Researcher: How does a small protein grip a surface where exposed aromatic rings, charged side chains and the backbone of a strand lie side by side? That is the problem posed by this GGDEF domain-containing protein from an Actinomycetota bacterium.

The target sequence is: MSELIFDELTGLMTPYHFYESAKRLRSWADRKGQPLSLISIRIPFLADDDLVACARSLNSELRGGDLLARMGNFVFVLLLVGDETSAGHLVFRLSHTIKPQLAFESTWLSRDEDISVGLDRLSV

The starting minibinder is: NNPGEKLIGYEELEHRGYRIIIRGYEKPKPNEVAVKQYLIKEGTEKLVASVKFKYKKVEDPEPVILSRMEKLKKIALSEINIVEDAEEEEEEQ

The predicted pose of the binder on its target:
């Protein structure tokens, strides 16, 4: 498994892989008129095994088009093909379902916003 | 609490045994707002969701915040219904 593409511990996308994939998804979404939302997931201190389990649980709740990346030691980012309502339903479900207490923040991307602007809004 | 946030809207309600709080904030960054949803669990507020977004420069932020608070509330009620309906089905088995 390439360390440039996947995080060695969690198997989630690296930041490099996330930005490259997000560019392509954004281009597709813009062409199709599909909304995009970002969700930051801040994780309390967890031992490595618990962090891996957390990543697996989050992955199991995603659709095939959604992107999940490890953007910091205890920060995951999810790029969802969906509007603020879709993101809200997902966040509530994750908050109820995922075993450790996580801190979820979400934002909706407007058409003219770069992905980096949305990430900055979430302090990622 | 984040420094510089200004509380604009507040709602507390009870639904199917859940106590829910929704708060809306004006952020210190220009044209940014946040809406936060909590559940009260064992006497303490537990943050479930925080939604941040921008609004148009010419818009009054209060109606925007209140509208987004209502949307987040409706999502929470819908999700609680799904969870509680599933639990009732399990009890009937």
């Amino acid at each position: 498994m390439s360390e440039l593409i996947f995080d060695e511990l969690t198997g989630l996308m690296t930041p490099y892989h996330f930005y490259e994939s997000a560019k392509r998804l954004r281009s597709w979404a813009d062409r199709k008129g599909q909304p995009l939302s970002l969700i930051s997931i801040r994780i309390p201190f967890l031992a490595d095994d618990d962090l891996v389990a957390c990543a697996r649980s989050l992955n199991s709740e995603l659709r095939g088009g959604d992107l999940l990346a490890r953007m910091g030691n205890f920060v995951f980012v999810l790029l969802l093909v969906g509007d603020e309502t879709s993101a809200g339903h997902l966040v509530f479900r994750l908050s109820h379902t995922i075993k450790p207490q996580l801190a979820f923040e979400s934002t909706w991307l407007s058409r003219d916003e770069d992905i980096s602007v949305g990430l900055d809004r979430l302090s990622v | 609490n984040n420094p510089g946030e200004k509380l604009i809207g507040y709602e507390e309600l009870e639904h199917r045994g859940y106590r829910i709080i929704i708060r809306g904030y004006e952020k210190p960054k220009p044209n940014e707002v946040a809406v936060k949803q909590y559940l009260i669990k064992e006497g303490t507020e537990k943050l479930v969701a925080s939604v941040k977004f921008k609004y148009k420069k010419v818009e009054d932020p209060e109606p925007v915040i209140l509208s987004r608070m209502e949307k987040l509330k409706k999502i929470a009620l819908s999700e609680i219904n799904i969870v509680e309906d599933a639990e009732e089905e399990e009890e009937e088995q």

Modeller: The binder's fourth strand pairs with the target's strand at Phe104 and Ser106, while its helix lies against the target helix bearing Gly88, His89 and Phe92. All structures and binding effects here are computed, and none has been tested experimentally.

Researcher: Taking the starting binder as the baseline, does a design with Ser50 to Asn and Glu79 to Gln bind more tightly or more loosely?

Modeller: Far more loosely, by prediction. Asn50 hydrogen-bonds to target Glu105 but loses the backbone pairing with Phe104, while Gln79 keeps its bond to target His89. Asparagine's poor fit to strands may matter, though neither mutation is isolated.

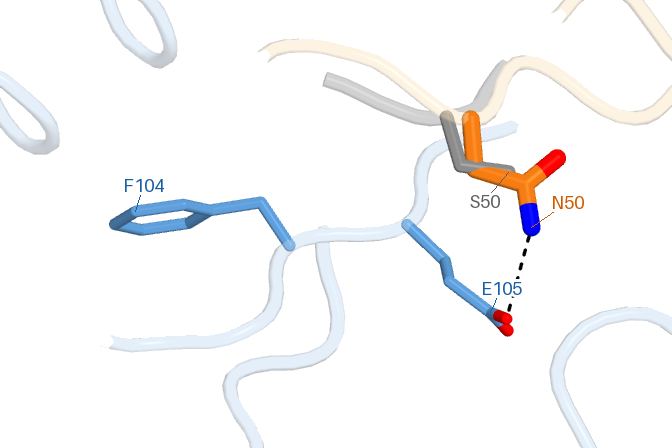
Ser50 to Asn near target Phe104 and Glu105, with the old side chain gray, the new one orange and target residues blue. These views use one predicted model apiece and draw its polar contacts as dashes; some don't hold up in repeat predictions, and the text doesn't count them.

Researcher: How do Ala49 to Arg and Phe53 to Trp compare with the baseline?

Modeller: They are predicted to underperform it badly. Ala49 only grazes target Val91 and Phe104, and Phe53 grazes Thr107 and Arg121. The mutant has no reliable placement, so I cannot trace the cause.

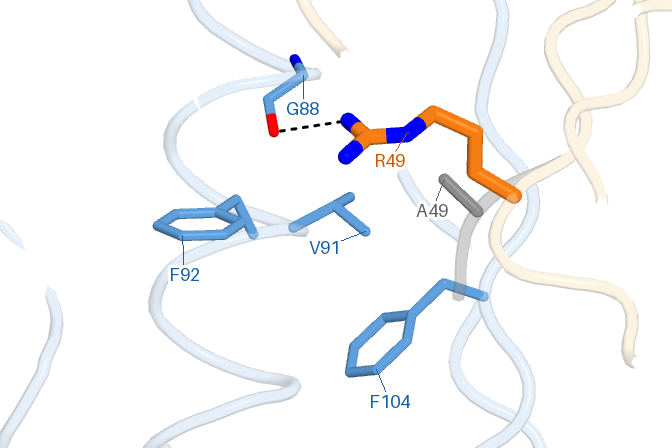
Ala49 to Arg beside target Gly88, Val91, Phe92 and Phe104.

Researcher: Do Ile75 to Leu, Glu79 to Thr and Val83 to Asn leave binding intact?

Modeller: No, predicted binding is severely impaired, and the docking becomes uncertain. The original residues line the target helix from Thr85 to His96, so this design alters much of that contact at once.

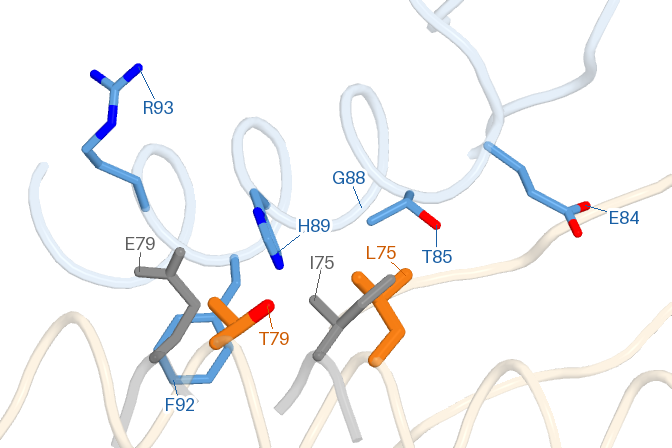
Ile75 to Leu and Glu79 to Thr facing target Thr85, Gly88, His89 and Phe92.

Researcher: Which way does binding move with Lys46 to Phe, Phe53 to Arg and Ile80 to Leu?

Modeller: Downward, in the prediction. Phe46 still meets target Gln101, Leu80 still meets Phe92, and Arg53 remains peripheral. These contacts don't explain the decline.

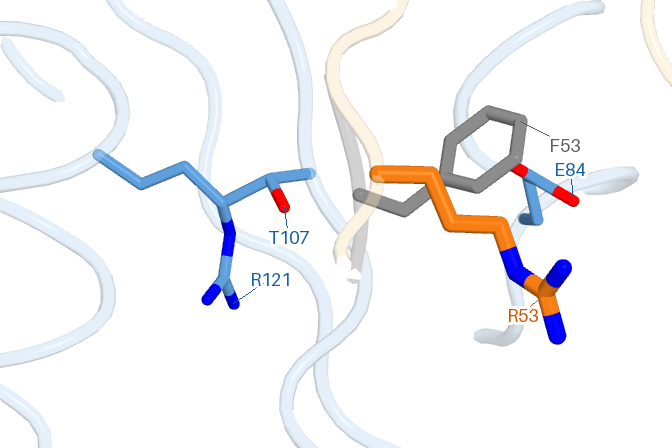
Phe53 to Arg near target Glu84, Thr107 and Arg121.

Researcher: Is binding tighter or looser with Tyr18 to Phe, Gln37 to Leu and Val51 to Ile?

Modeller: Predicted to be looser. Position 18 loses its faint touch on target His96, while Leu37 and Ile51 only skim the target. The added hydrophobicity finds little to bury, but the cause is unclear.

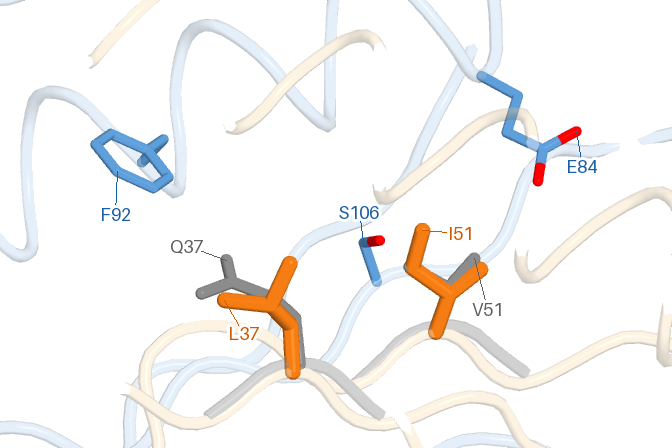
Val51 to Ile and Gln37 to Leu near target Glu84, Phe92 and Ser106.

Researcher: Evaluate Ala49 to Phe with Phe53 to Tyr.

Modeller: The pair probably falls far below the baseline, by prediction. Phe49 presses on target Ala87, Gly88, Val91, Phe104 and Ser106, and Tyr53 reaches Glu84. However, binder Leu47 loses its bond to target Gln101, and binder Val48 leaves Phe92. The ring at 49 may wedge the surfaces apart, although Tyr53 could also be responsible.

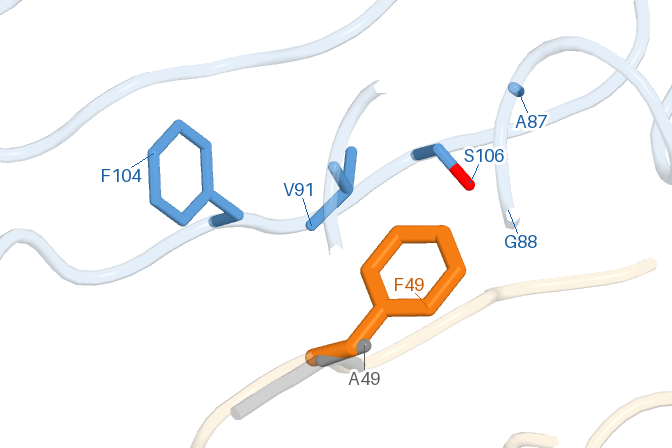
Ala49 to Phe among target Ala87, Gly88, Val91, Phe104 and Ser106.

Researcher: Does binding survive Ala49 to Gln with Lys54 to Pro?

Modeller: Yes, and it is predicted to improve. Gln49 reaches further than alanine, hydrogen-bonding to the backbone of target Gly88 and resting against Val91. Pro54 keeps the contact with target Arg121, removes a positive charge beside it and adds contact with Trp108. Either could help, and both enter the baseline.

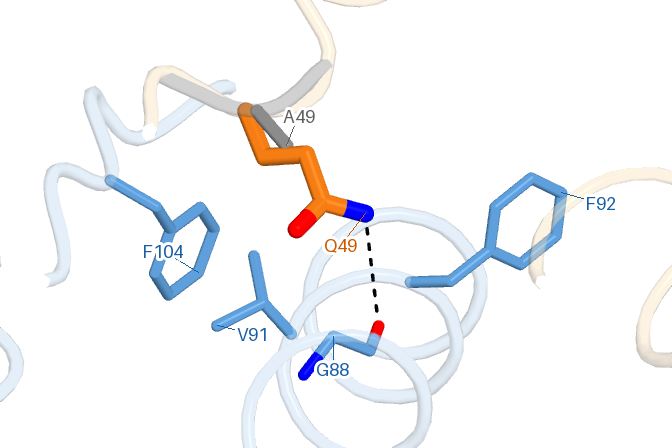
Ala49 to Gln beside target Gly88, Val91, Phe92 and Phe104.

Researcher: Where does Tyr18 to His take binding?

Modeller: Nowhere; the prediction stays about flat. Tyrosine only brushes target His96 and histidine makes no lasting contact, so little is at stake. Tyr18 stays.

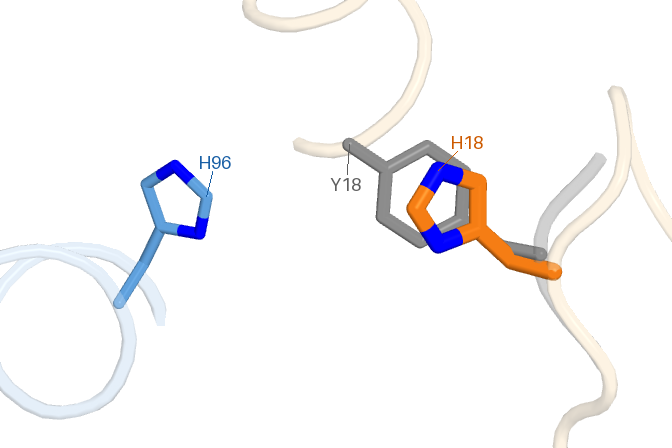
Tyr18 to His near target His96.

Researcher: Does Ala76 to Gly tighten or loosen binding?

Modeller: Neither; it is expected to bind about as well. Removing the methyl group weakens contact with target Phe92, but binder Leu39 now meets that ring, perhaps compensating. Ala76 stays.

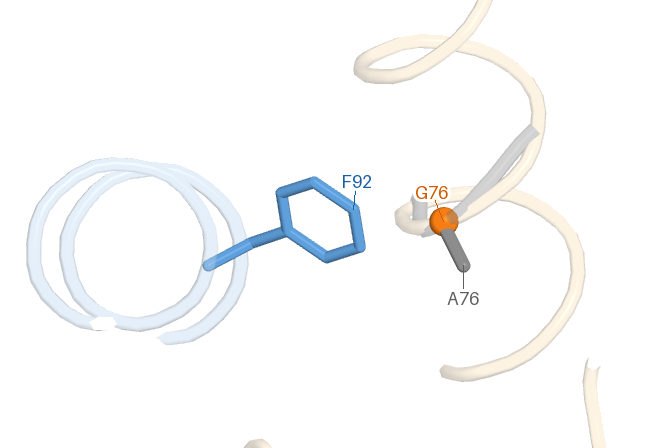
Ala76 to Gly beside target Phe92.

Researcher: How does Val51 to Ser measure up?

Modeller: It probably matches the baseline in predicted binding. Serine turns a glancing contact with target Ser106 into a hydrogen bond, while binder Arg68 leaves Trp108. The new bond may merely replace one to water. Val51 stays.

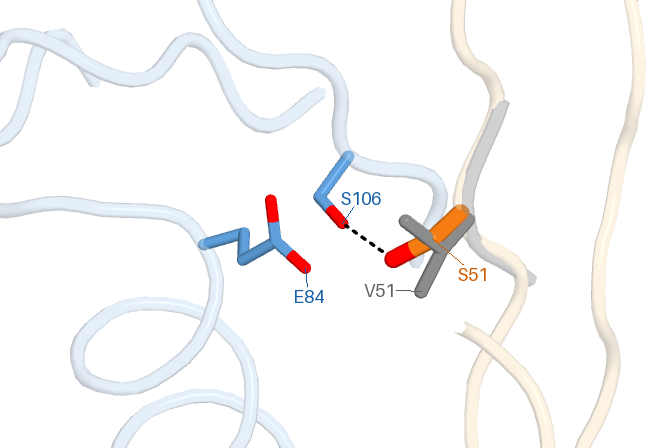
Val51 to Ser near target Glu84 and Ser106.

Researcher: Does Ser50 to Ile preserve binding?

Modeller: Yes, and modelled binding strengthens. Ile50 keeps the backbone pairing with target Phe104 and Ser106 and adds side-chain contact with Glu105. Beta-branched residues favor strands, so it may steady the pairing, which fits the partial loss seen with asparagine. Ile50 joins the baseline.

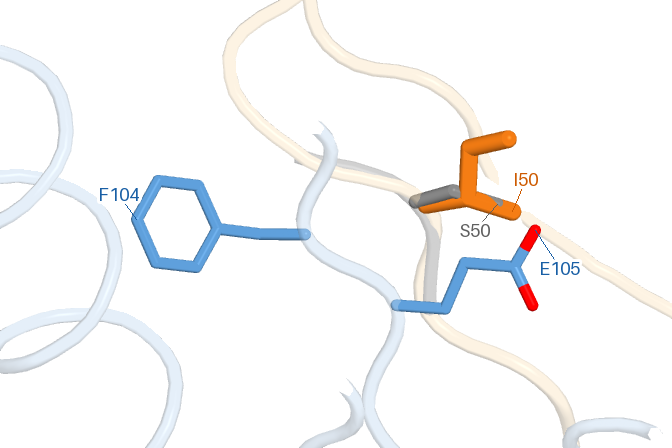
Ser50 to Ile beside target Phe104 and Glu105.

Researcher: In which direction do Leu39 to Val, Arg68 to Lys and Glu79 to Arg move binding?

Modeller: Steeply downward, as computed. Val39 still touches target Phe92, and Lys68 keeps the salt bridge to Glu84. Glu79, however, has a hydrogen bond to target His89 and a salt bridge to Arg93. Arg79 loses both and puts like charges together, making it the likeliest cause, though it isn't isolated.

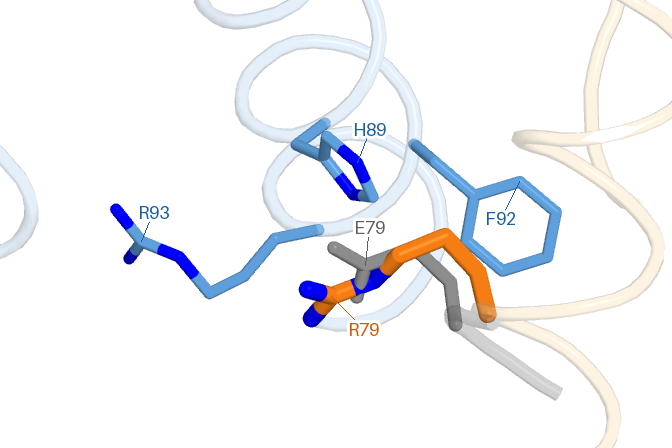
Glu79 to Arg facing target His89, Phe92 and Arg93.

Researcher: Is the grip tighter or looser with Leu39 to Trp, Lys46 to Ser and Ile75 to Gln?

Modeller: Much looser, according to the prediction. Trp39 stays on target Phe92, but Ser46 loses lysine's bond to the Ser95 backbone. Gln75 bonds to the backbone of target Thr85 while giving up His89, and binder Gln49 loses its bond to Gly88. The blame could be shared.

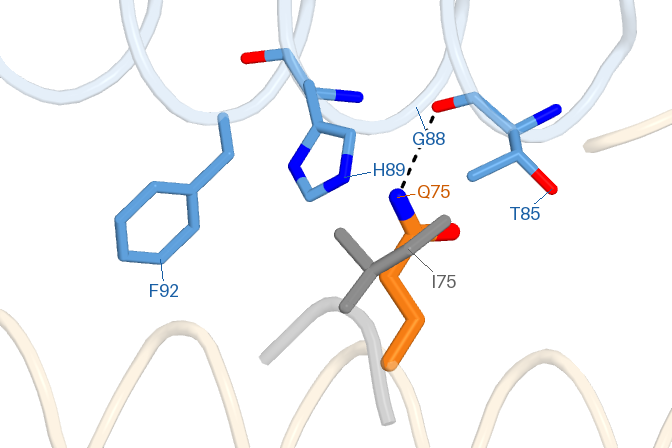
Ile75 to Gln near target Thr85, Gly88, His89 and Phe92.

Researcher: How do you rate Val51 to Glu with Lys71 to His?

Modeller: It is expected to underperform the baseline. Glu51 settles against target Trp108, while His71 trades lysine's salt bridge to Glu84 for plain contact with Glu84 and Thr85. A carboxylate against an aromatic ring may be costly, but the effects can't be separated.

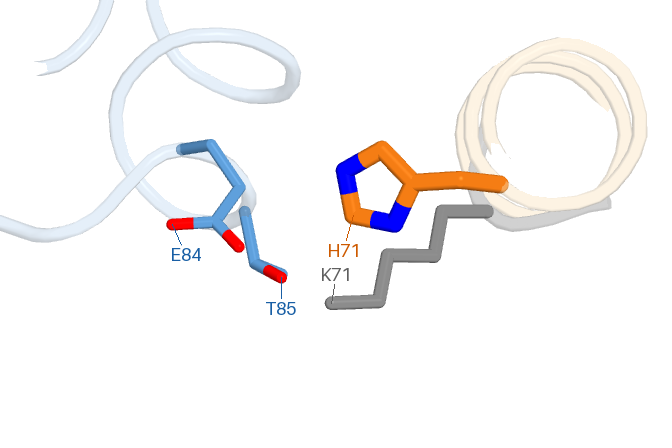
Lys71 to His beside target Glu84 and Thr85.

Researcher: Does Ile75 to Leu alone leave binding intact?

Modeller: No, predicted binding drops sharply. Leucine keeps target Gly88 and His89 but shifts from Thr85 toward Phe92, and binder Glu79 loses close contact with Arg93. Since the two residues are isomers, shape seems to matter where the helices meet.

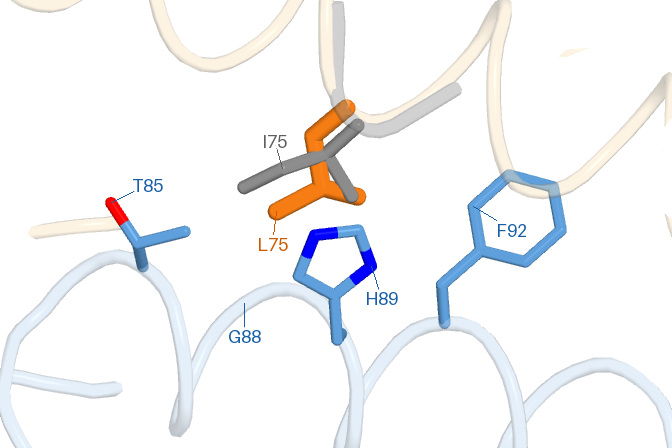
Ile75 to Leu against target Thr85, Gly88, His89 and Phe92.

Researcher: Which way does Lys52 to Tyr shift binding?

Modeller: Far downward, in the model. The backbone bonds to target Ser106 and Thr107 persist, but the salt bridge to Glu105 and contact with Arg121 disappear. Lysine's charge and flexible chain probably both suit this spot.

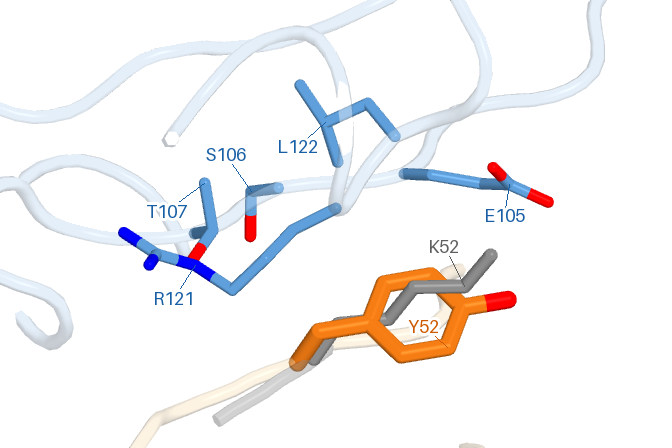
Lys52 to Tyr among target Glu105, Ser106, Thr107, Arg121 and Leu122.

Researcher: Do Glu32 to Arg, Phe53 to Gly and Lys71 to Ile bind more tightly or more loosely than the baseline?

Modeller: More tightly, by prediction. Glu32 has no stable target contact, whereas Arg32 forms a salt bridge with target Asp120 and lies along Arg121. Gly53 gives up contact with target Trp108 and a backbone bond to Arg121, and Ile71 exchanges the Glu84 salt bridge for contact with Thr85. The new charge pair may outweigh those losses, but credit belongs to the set, which is carried forward.

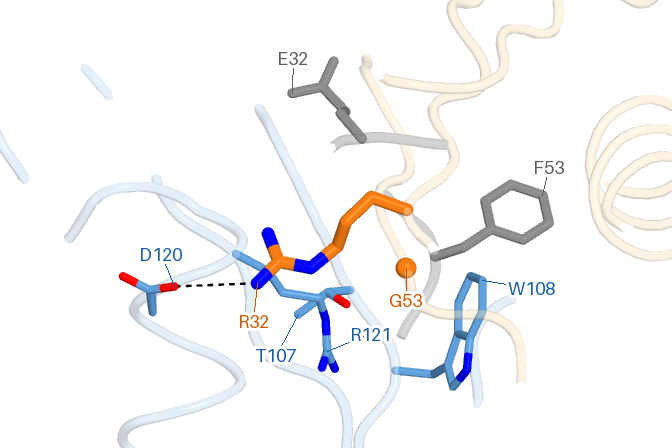
Phe53 to Gly and Glu32 to Arg near target Thr107, Trp108, Asp120 and Arg121.

Researcher: Which design is best overall?

Modeller: That last one, with Arg32, Gln49, Ile50, Gly53, Pro54 and Ile71. It is predicted to bind far better than the starting binder, with a confidently modelled interface.

Its sequence is: NNPGEKLIGYEELEHRGYRIIIRGYEKPKPNRVAVKQYLIKEGTEKLVQIVKGPYKKVEDPEPVILSRMEILKKIALSEINIVEDAEEEEEEQ

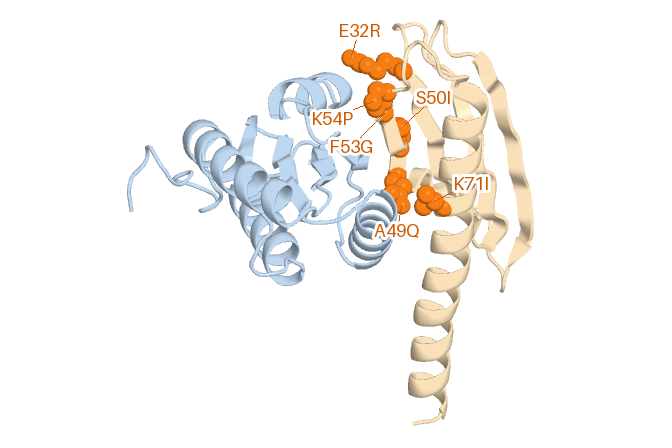
The whole final complex, with the target pale blue, the binder pale orange and side chains that differ from the start as orange spheres.

Researcher: What does this target want from a binder?

Modeller: The predictions favor a strand paired with target Phe104 and Ser106, with beta-branched isoleucine at binder position 50 and lysine at 52 to meet target Glu105. On the binder helix they favor isoleucine at 75 over target Gly88 and, less cleanly isolated, an acid at 79 facing His89 and Arg93. Binder Gln37, Leu39 and Val48 help cover target Phe92, and Arg68 pairs with Glu84.

Binder Gln49 reaching the target backbone, Pro54 against Trp108 and Arg32 opposite Asp120 are favored only as parts of combinations. Positions 18, 51 and 76 tolerate the single substitutions tried, and the best design does without a ring at 53 or a charge at 71. The predictions argue against leucine at 75 and tyrosine at 52 and, more tentatively, against arginine or phenylalanine at 49, asparagine at 50 and a positive charge at 79.